Engineer: The target is biogenesis of lysosome-related organelles complex 1 subunit 1, from Cordycipitaceae: MSGKVPPERMAELRRGSKLRQRLQEEIEDATQSVHSTEDNIRYHYQQLSYIQAYEVDPVKRHRDMAYWQSNINQLQAQMTTLQHRLSVAVQDLRDFEEATAEISERAGRDEQT

The starting binder is a nanobody: QWQLVESGGGLVQAGGSLRLSCTASGFFLRLYGVGWYRQTAGNEREWVAFIDHLGNPKYADSVKGRFTISRDNAKNTVYLQMNSLKPEDTAVYYCAAVPNFNPDRPSYWGQGTPVTVSS

In silico complex, binder last:
Amino acid sequence: MSGKVPPERMAELRRGSKLRQRLQEEIEDATQSVHSTEDNIRYHYQQLSYIQAYEVDPVKRHRDMAYWQSNINQLQAQMTTLQHRLSVAVQDLRDFEEATAEISERAGRDEQT
Amino acid sequence: QWQLVESGGGLVQAGGSLRLSCTASGFFLRLYGVGWYRQTAGNEREWVAFIDHLGNPKYADSVKGRFTISRDNAKNTVYLQMNSLKPEDTAVYYCAAVPNFNPDRPSYWGQGTPVTVSS
Repeated sequence: MSGKVPPERMAELRRGSKLRQRLQEEIEDATQSVHSTEDNIRYHYQQLSYIQAYEVDPVKRHRDMAYWQSNINQLQAQMTTLQHRLSVAVQDLRDFEEATAEISERAGRDEQT
Repeated sequence: QWQLVESGGGLVQAGGSLRLSCTASGFFLRLYGVGWYRQTAGNEREWVAFIDHLGNPKYADSVKGRFTISRDNAKNTVYLQMNSLKPEDTAVYYCAAVPNFNPDRPSYWGQGTPVTVSS
């Protein structure tokens, strides 16, 4: 039994390889974006702590804390979006790998038959 | 997808001017400090200018008085106006998002835009 791959099957394999690469790049990008957002949130909480401990002017203290808290809220919303995007990309890669494994296993069974 | 894209580089004669732009997509640049850096072949990236979330700039001594950093948060963009350019300003210029507002620790980089200053 020949293992020669038809041309339309080769085109499918090339498209699948590009999909895998795109998903891997998206996972890497989303992971780096999550780490950057974590660093930014950490810095913002440090600034809140500093203002709460050391700013004595009650008008400036209130205004500055509100500003930093508003930024934290936006960064947390950004984090939620990034984590969802990462989760979807990871699941899509798993689904792709399971589908590829099923195709390889079926091809192996057909050759045994 | 997060991107920082630099533009505005090119070839210019000494004494000339260029304006570089750094535009973000996928995130709000206003939540970050932004730095400009430059690199010549075989050397480490050198910090050039920084702008914090409030618009306060800082500059390396080598560019002070010649370069101006600014931000337009509505356009998600930071600019570097480079005047009185010298041949030693020749480099690839990069922008970076700086989440802790410390320009020594940039977090997310653009791809760079080349600038050549000829005599």

How does it sit?

Analyst: The structures and binding effects here are computed predictions, not experimental findings. Numbering is sequential along each chain, not by an antibody scheme.

The binder lies against target helices. In CDR1, R30 hydrogen-bonds to target N71 and Q74, while L31 and Y32 meet target N40. In CDR2, H53 rests on target W68. CDR3 runs along the target from D29 to Y43, and framework W2 lies against target S33, S36 and L82.

Engineer: Binder N100, in CDR3, grazes target Y43. What would you anticipate for binding with N100→F?

Analyst: A predicted decline. The variant has no reliable pose, so its contacts are unknown. A bulky ring may fit poorly where the small amide sits.

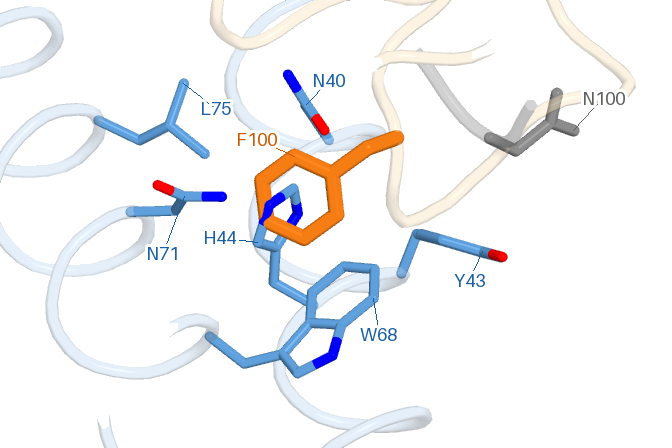
N100→F overlaid on the baseline pose near target Y43, with the old side chain gray, the new one orange and target residues blue. Dashes in these pictures mark polar contacts in a single prediction; the description keeps to bonds found in a majority of the models.

Engineer: In CDR1, F28 brushes target Q74 and Q78, and Y32 rests on target N40. Is predicted binding worse or better with F28→P + Y32→I?

Analyst: Worse, with no dependable placement. Proline could distort the loop, or isoleucine could be a poor substitute for the tyrosine ring, but the effects can't be separated.

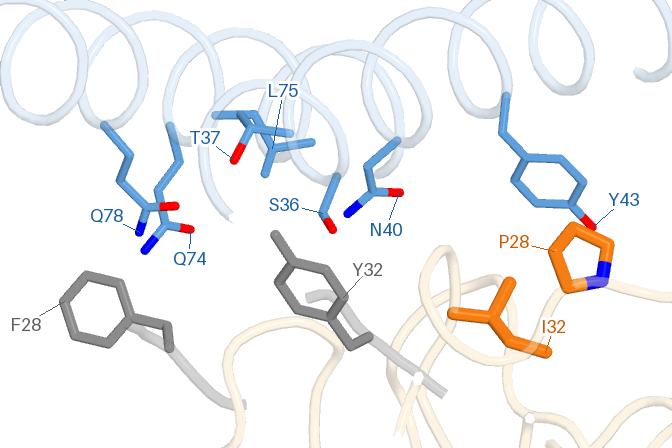
F28→P + Y32→I, with target N40, Q74 and Q78.

Engineer: In CDR3, P99 sits against target D39 and N40, and F101 against target Y43. Does P99→Q + F101→A strengthen or weaken the modelled complex?

Analyst: Neither, so the baseline stays. Q99 keeps both contacts and adds target S36, while A101 still meets Y43. Binder H53 gains a hydrogen bond to target N40 and contact with Y43, and binder L54 settles on target W68, but binder Y108 leaves target Q32. The ring at 101 seems dispensable, perhaps because other contacts compensate.

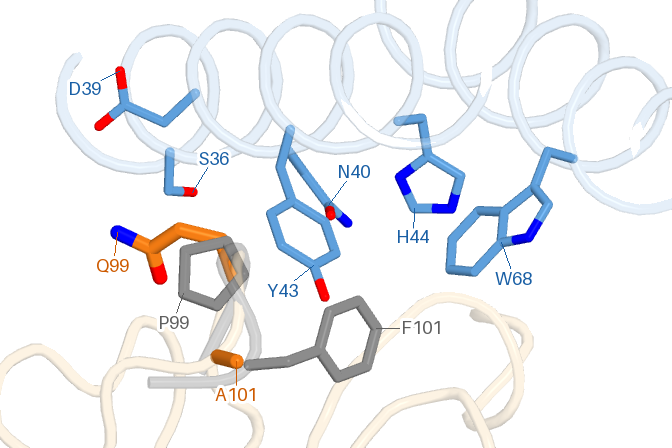
P99→Q + F101→A, with target S36, D39, N40 and Y43.

Engineer: Binder F27, in CDR1, skims target Q78, and binder R30 hydrogen-bonds to target N71 and Q74. Can F27→V + R30→S out-bind the baseline?

Analyst: No, it is predicted to fall short, and its pose is uncertain. Serine probably can't span arginine's distance to those amides, though losing the F27 ring may also matter.

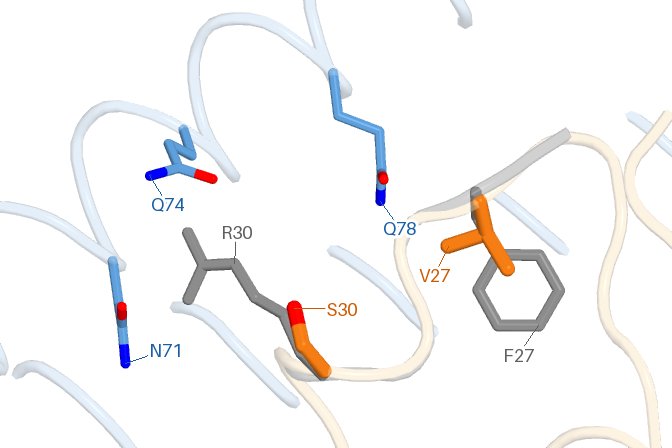
F27→V + R30→S overlaid on the baseline pose, with target N71, Q74 and Q78.

Engineer: Binder L31 lies against target N71 and L75, its backbone hydrogen-bonded to N40. In CDR3, Y108 hydrogen-bonds to target D29 and leans on Q32. Would dropping L31→H + Y108→S mean missing a better binder?

Analyst: No, computed binding declines, and no clear pose emerges. Polar histidine may suit target L75 poorly, and serine would probably lack tyrosine's reach to D29.

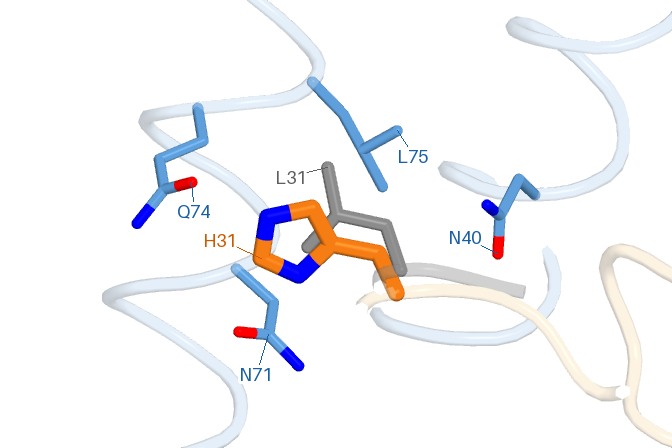
L31→H overlaid on the baseline pose, with target N40, N71 and L75.

Engineer: In CDR2, L54 only grazes target Y67, and P57 has no lasting target contact. What would you expect from L54→R + P57→T?

Analyst: A predicted improvement, and both changes enter the baseline. R54 lies against Y67, while T57 still has no steady partner. Arginine's long chain and flat, charged tip suit aromatic surfaces, but replacing proline could also help the loop settle.

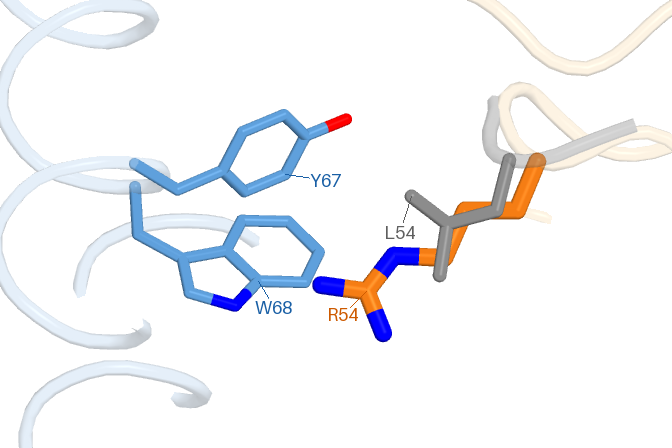
L54→R, with target Y67 and W68.

Engineer: With binder R54 now on target Y67, is binding worse or better with R54→K?

Analyst: Neither; the prediction is about the same, and arginine stays. Lysine gives up the Y67 packing and only brushes target W68. That suggests the packing is not essential, and that length or positive charge may be what the two usefully share.

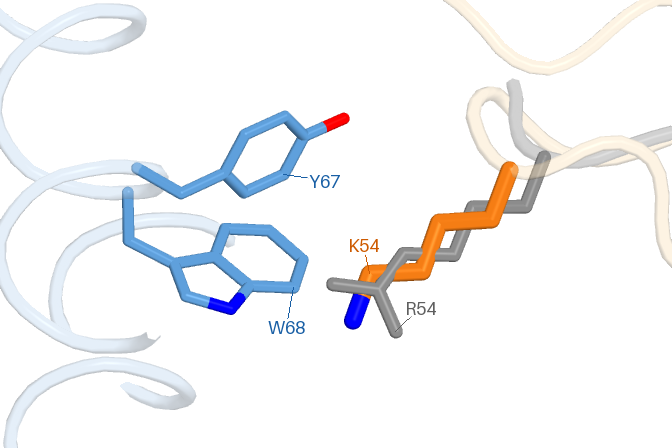
R54→K, with target Y67 and W68.

Engineer: In CDR3, S107 hydrogen-bonds to target S36 and, through its backbone, to Q32. Binder R54 still meets target Y67. Does R54→L + S107→T strengthen or weaken the complex?

Analyst: It weakens the modelled complex greatly, leaving no trustworthy pose. Restoring leucine may undo the earlier gain, but the size of the drop suggests that threonine's extra methyl also fits badly against the helix.

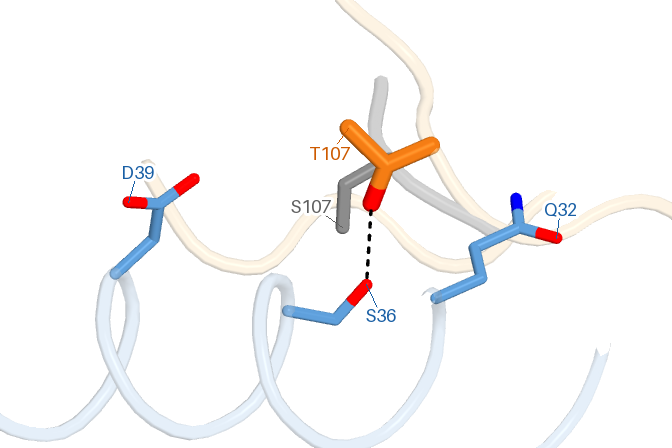
S107→T, with target Q32, S36 and D39.

Engineer: In this baseline, binder P99 touches target S36, D39 and N40, and binder S107 bonds to target Q32 and S36. Can P99→R + S107→K out-bind it?

Analyst: No, it falls far short in the prediction and can't be placed reliably. Two long, positive side chains may crowd a stretch of helix that compact residues approach closely, even with acidic D39 nearby.

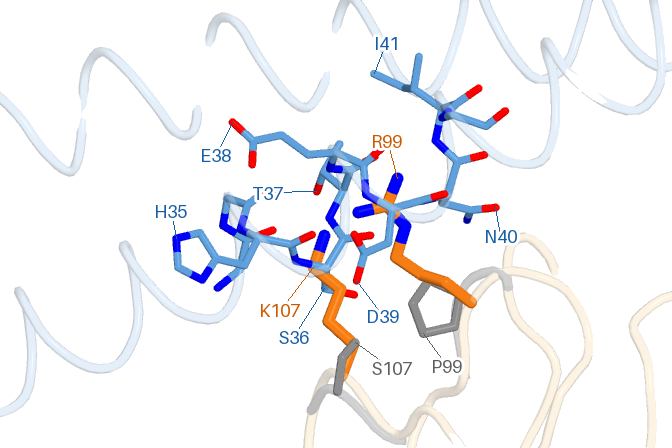
P99→R + S107→K overlaid on the baseline pose, with target S36, D39 and N40.

Engineer: R54→I + S107→Q replaces the arginine on target Y67 and the serine bonded to target Q32 and S36. Would skipping it cost me a better binder?

Analyst: No, expected binding drops sharply, with no settled pose. Glutamine can hydrogen-bond but may be too long for serine's place, while isoleucine removes the charge at 54. Either could be responsible.

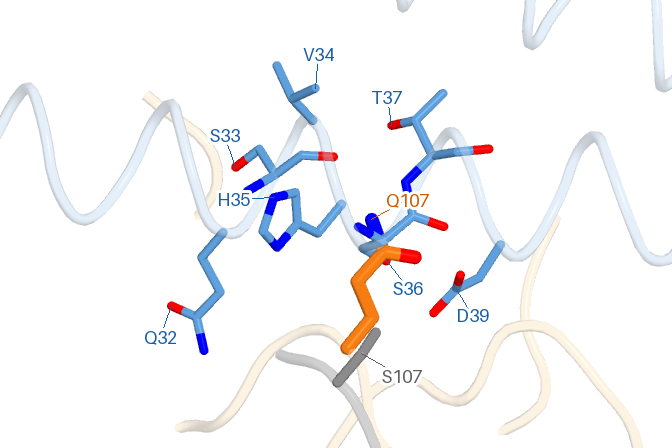
S107→Q overlaid on the baseline pose, with target Q32 and S36.

Engineer: Binder Y32 rests on target N40 and now also hydrogen-bonds to Q78. Binder F28 still skims target Q74 and Q78. What do you anticipate from F28→H + Y32→L?

Analyst: A large predicted decline. The new contacts are unclear, but leucine has no hydroxyl to offer Q78, which is a plausible cause. The histidine's share is unknown.

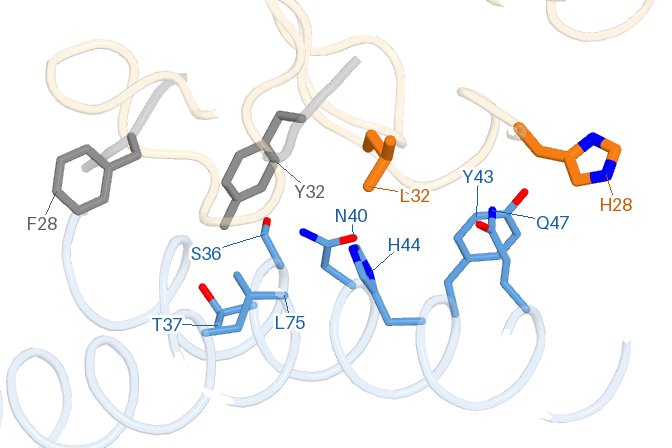
F28→H + Y32→L, with target N40, Y43 and L75.

Engineer: Binder L31 contacts target N40, N71 and L75, and binder H53 leans on target W68. Is binding worse or better with L31→S + H53→M?

Analyst: Far worse, as computed, and without a credible pose. Serine could keep the backbone bond to N40 but would probably lose leucine's nonpolar packing. Methionine's effect can't be judged separately.

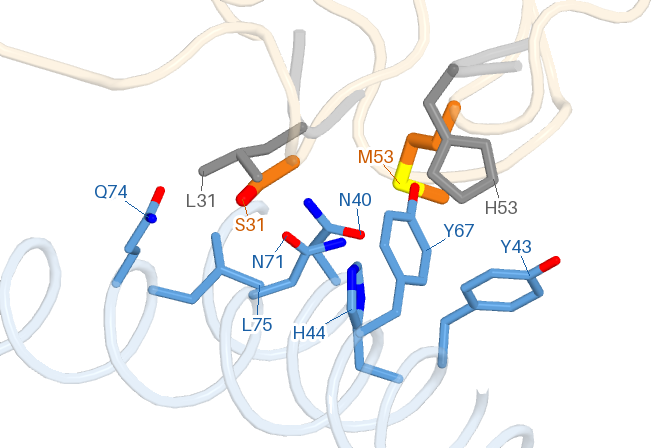
L31→S + H53→M, with target N40, Y67, N71 and L75.

Engineer: L31→V + P99→R alters that same leucine, plus the proline on target S36, D39 and N40. Does it strengthen or weaken the complex?

Analyst: It weakens predicted binding severely, and the placement is uncertain. Valine may be too short to reach target L75. Both variants with arginine at 99 fare badly, though each carries another change.

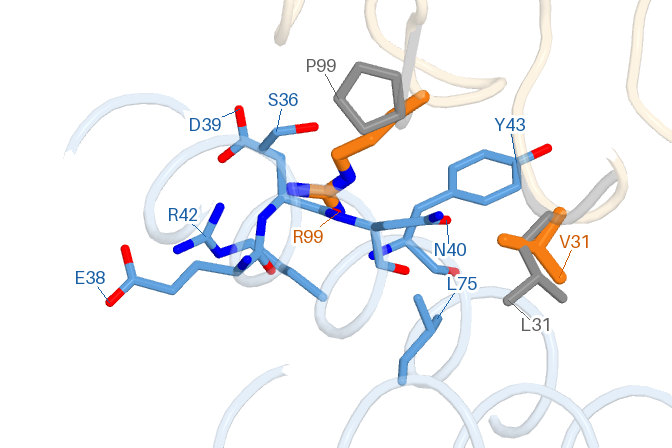
L31→V + P99→R overlaid on the baseline pose, with target D39, N40 and L75.

Engineer: Binder Y32 engages target N40 and Q78, and binder R54 meets target Y67. Can Y32→H + R54→V out-bind the baseline?

Analyst: No, it is predicted to fall well short, with no dependable pose. Histidine's shorter ring may miss Q78, and valine has neither the length nor the charge common to arginine and lysine.

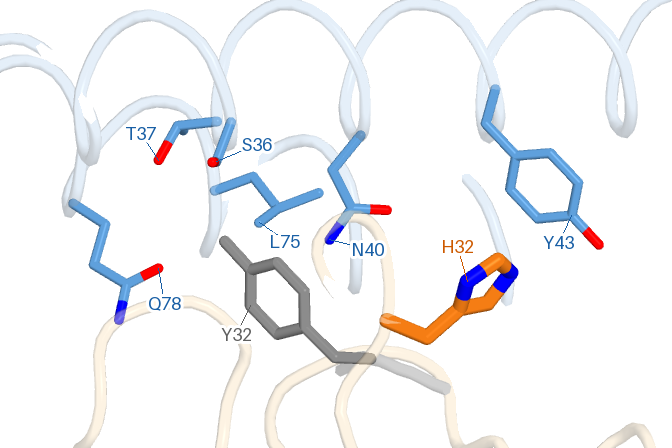
Y32→H, with target N40, L75 and Q78.

Engineer: Binder F28 lightly touches target Q74 and Q78, and binder H53 sits on target W68. Would dropping F28→T + H53→I mean missing a better binder?

Analyst: Yes, it is predicted to bind better, so both changes join the baseline. I53 packs against both Y67 and W68, while T28 just grazes Q78. A nonpolar side chain plausibly suits that aromatic pair, though removing a little-used ring at 28 could contribute.

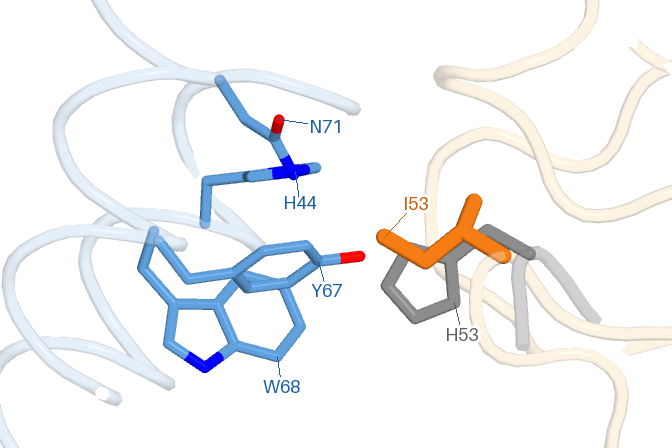
H53→I, with target Y67 and W68.

Engineer: Binder F101 now lies against target Y43 and H44. What would you expect from F101→N?

Analyst: An improvement in computed binding, and it is carried forward. N101 keeps Y43 but not H44. Binder N100 gains packing on target Y43 and binder S107 on target S36, while binder I53 loses target Y67 and binder P99 loses S36. A smaller, polar residue may let CDR3 seat better, though these mixed shifts don't clearly explain the gain.

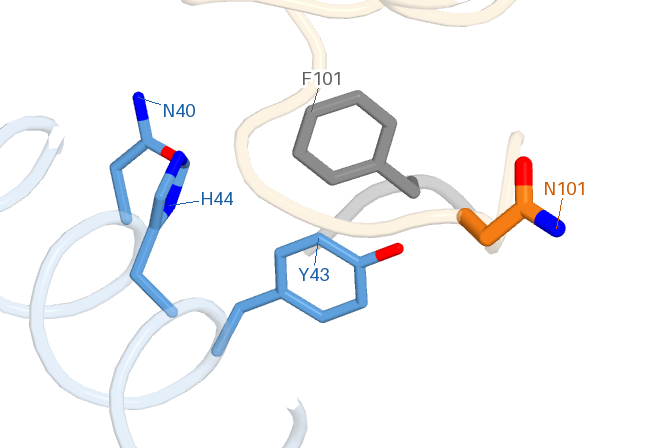
F101→N, with target N40, Y43 and H44.

Engineer: Binder R30 hydrogen-bonds to target N71 and Q74, and binder P99 rests on target D39 and N40. Is binding worse or better with R30→Y + P99→V?

Analyst: Essentially unchanged in the prediction, so the baseline stands. Y30 keeps only the Q74 bond, and V99 adds target Y43. Binder L31 gains target Q74, and binder R54 forms a salt bridge with target D64. However, target Q78 loses its packing with binder W2 and its bond to binder Y32, and binder S107 loses its bond to target S36. Gains and losses may cancel.

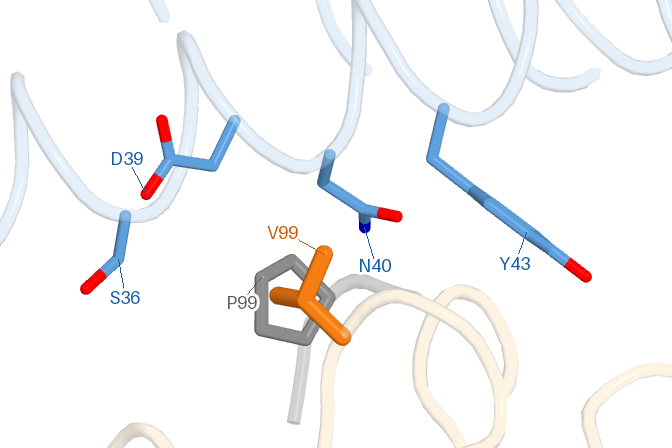
P99→V, with target D39, N40 and Y43.

Engineer: Which design ranks highest overall?

Analyst: The one carrying F28→T + H53→I + L54→R + P57→T + F101→N: QWQLVESGGGLVQAGGSLRLSCTASGFTLRLYGVGWYRQTAGNEREWVAFIDIRGNTKYADSVKGRFTISRDNAKNTVYLQMNSLKPEDTAVYYCAAVPNNNPDRPSYWGQGTPVTVSS

Its predicted binding is far better than the starting design's, with moderate confidence in the modelled interface.

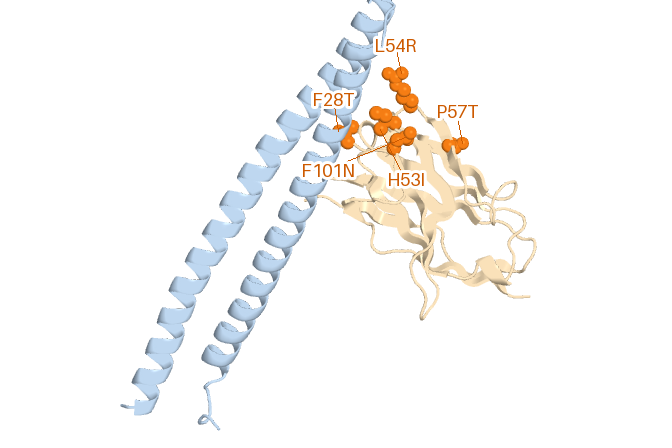
The whole final complex, with the target pale blue, the binder pale orange and side chains that differ from the start as orange spheres.

Engineer: What does this target want from a binder?

Analyst: In CDR1, the predictions favor leucine at 31 against target N71 and L75, and tyrosine at 32 between target N40 and Q78. Position 30 seems to want a hydrogen-bonding side chain long enough to reach target Q74. In CDR2, they favor isoleucine at 53 on target W68 and a long, positive residue at 54, alongside threonines at binder 28 and 57.

In CDR3, they favor asparagines at 100 and 101 beside target Y43, an uncharged residue at 99, small serine at 107 on target S36, and tyrosine at 108 reaching target D29. Framework W2 also contributes packing, but is never varied.

They disfavor phenylalanine at 100, and variants that put arginine at 99, enlarge S107, or replace binder L31 or Y32. Only the first of those warnings rests on a single change; the others come from paired changes and are less certain.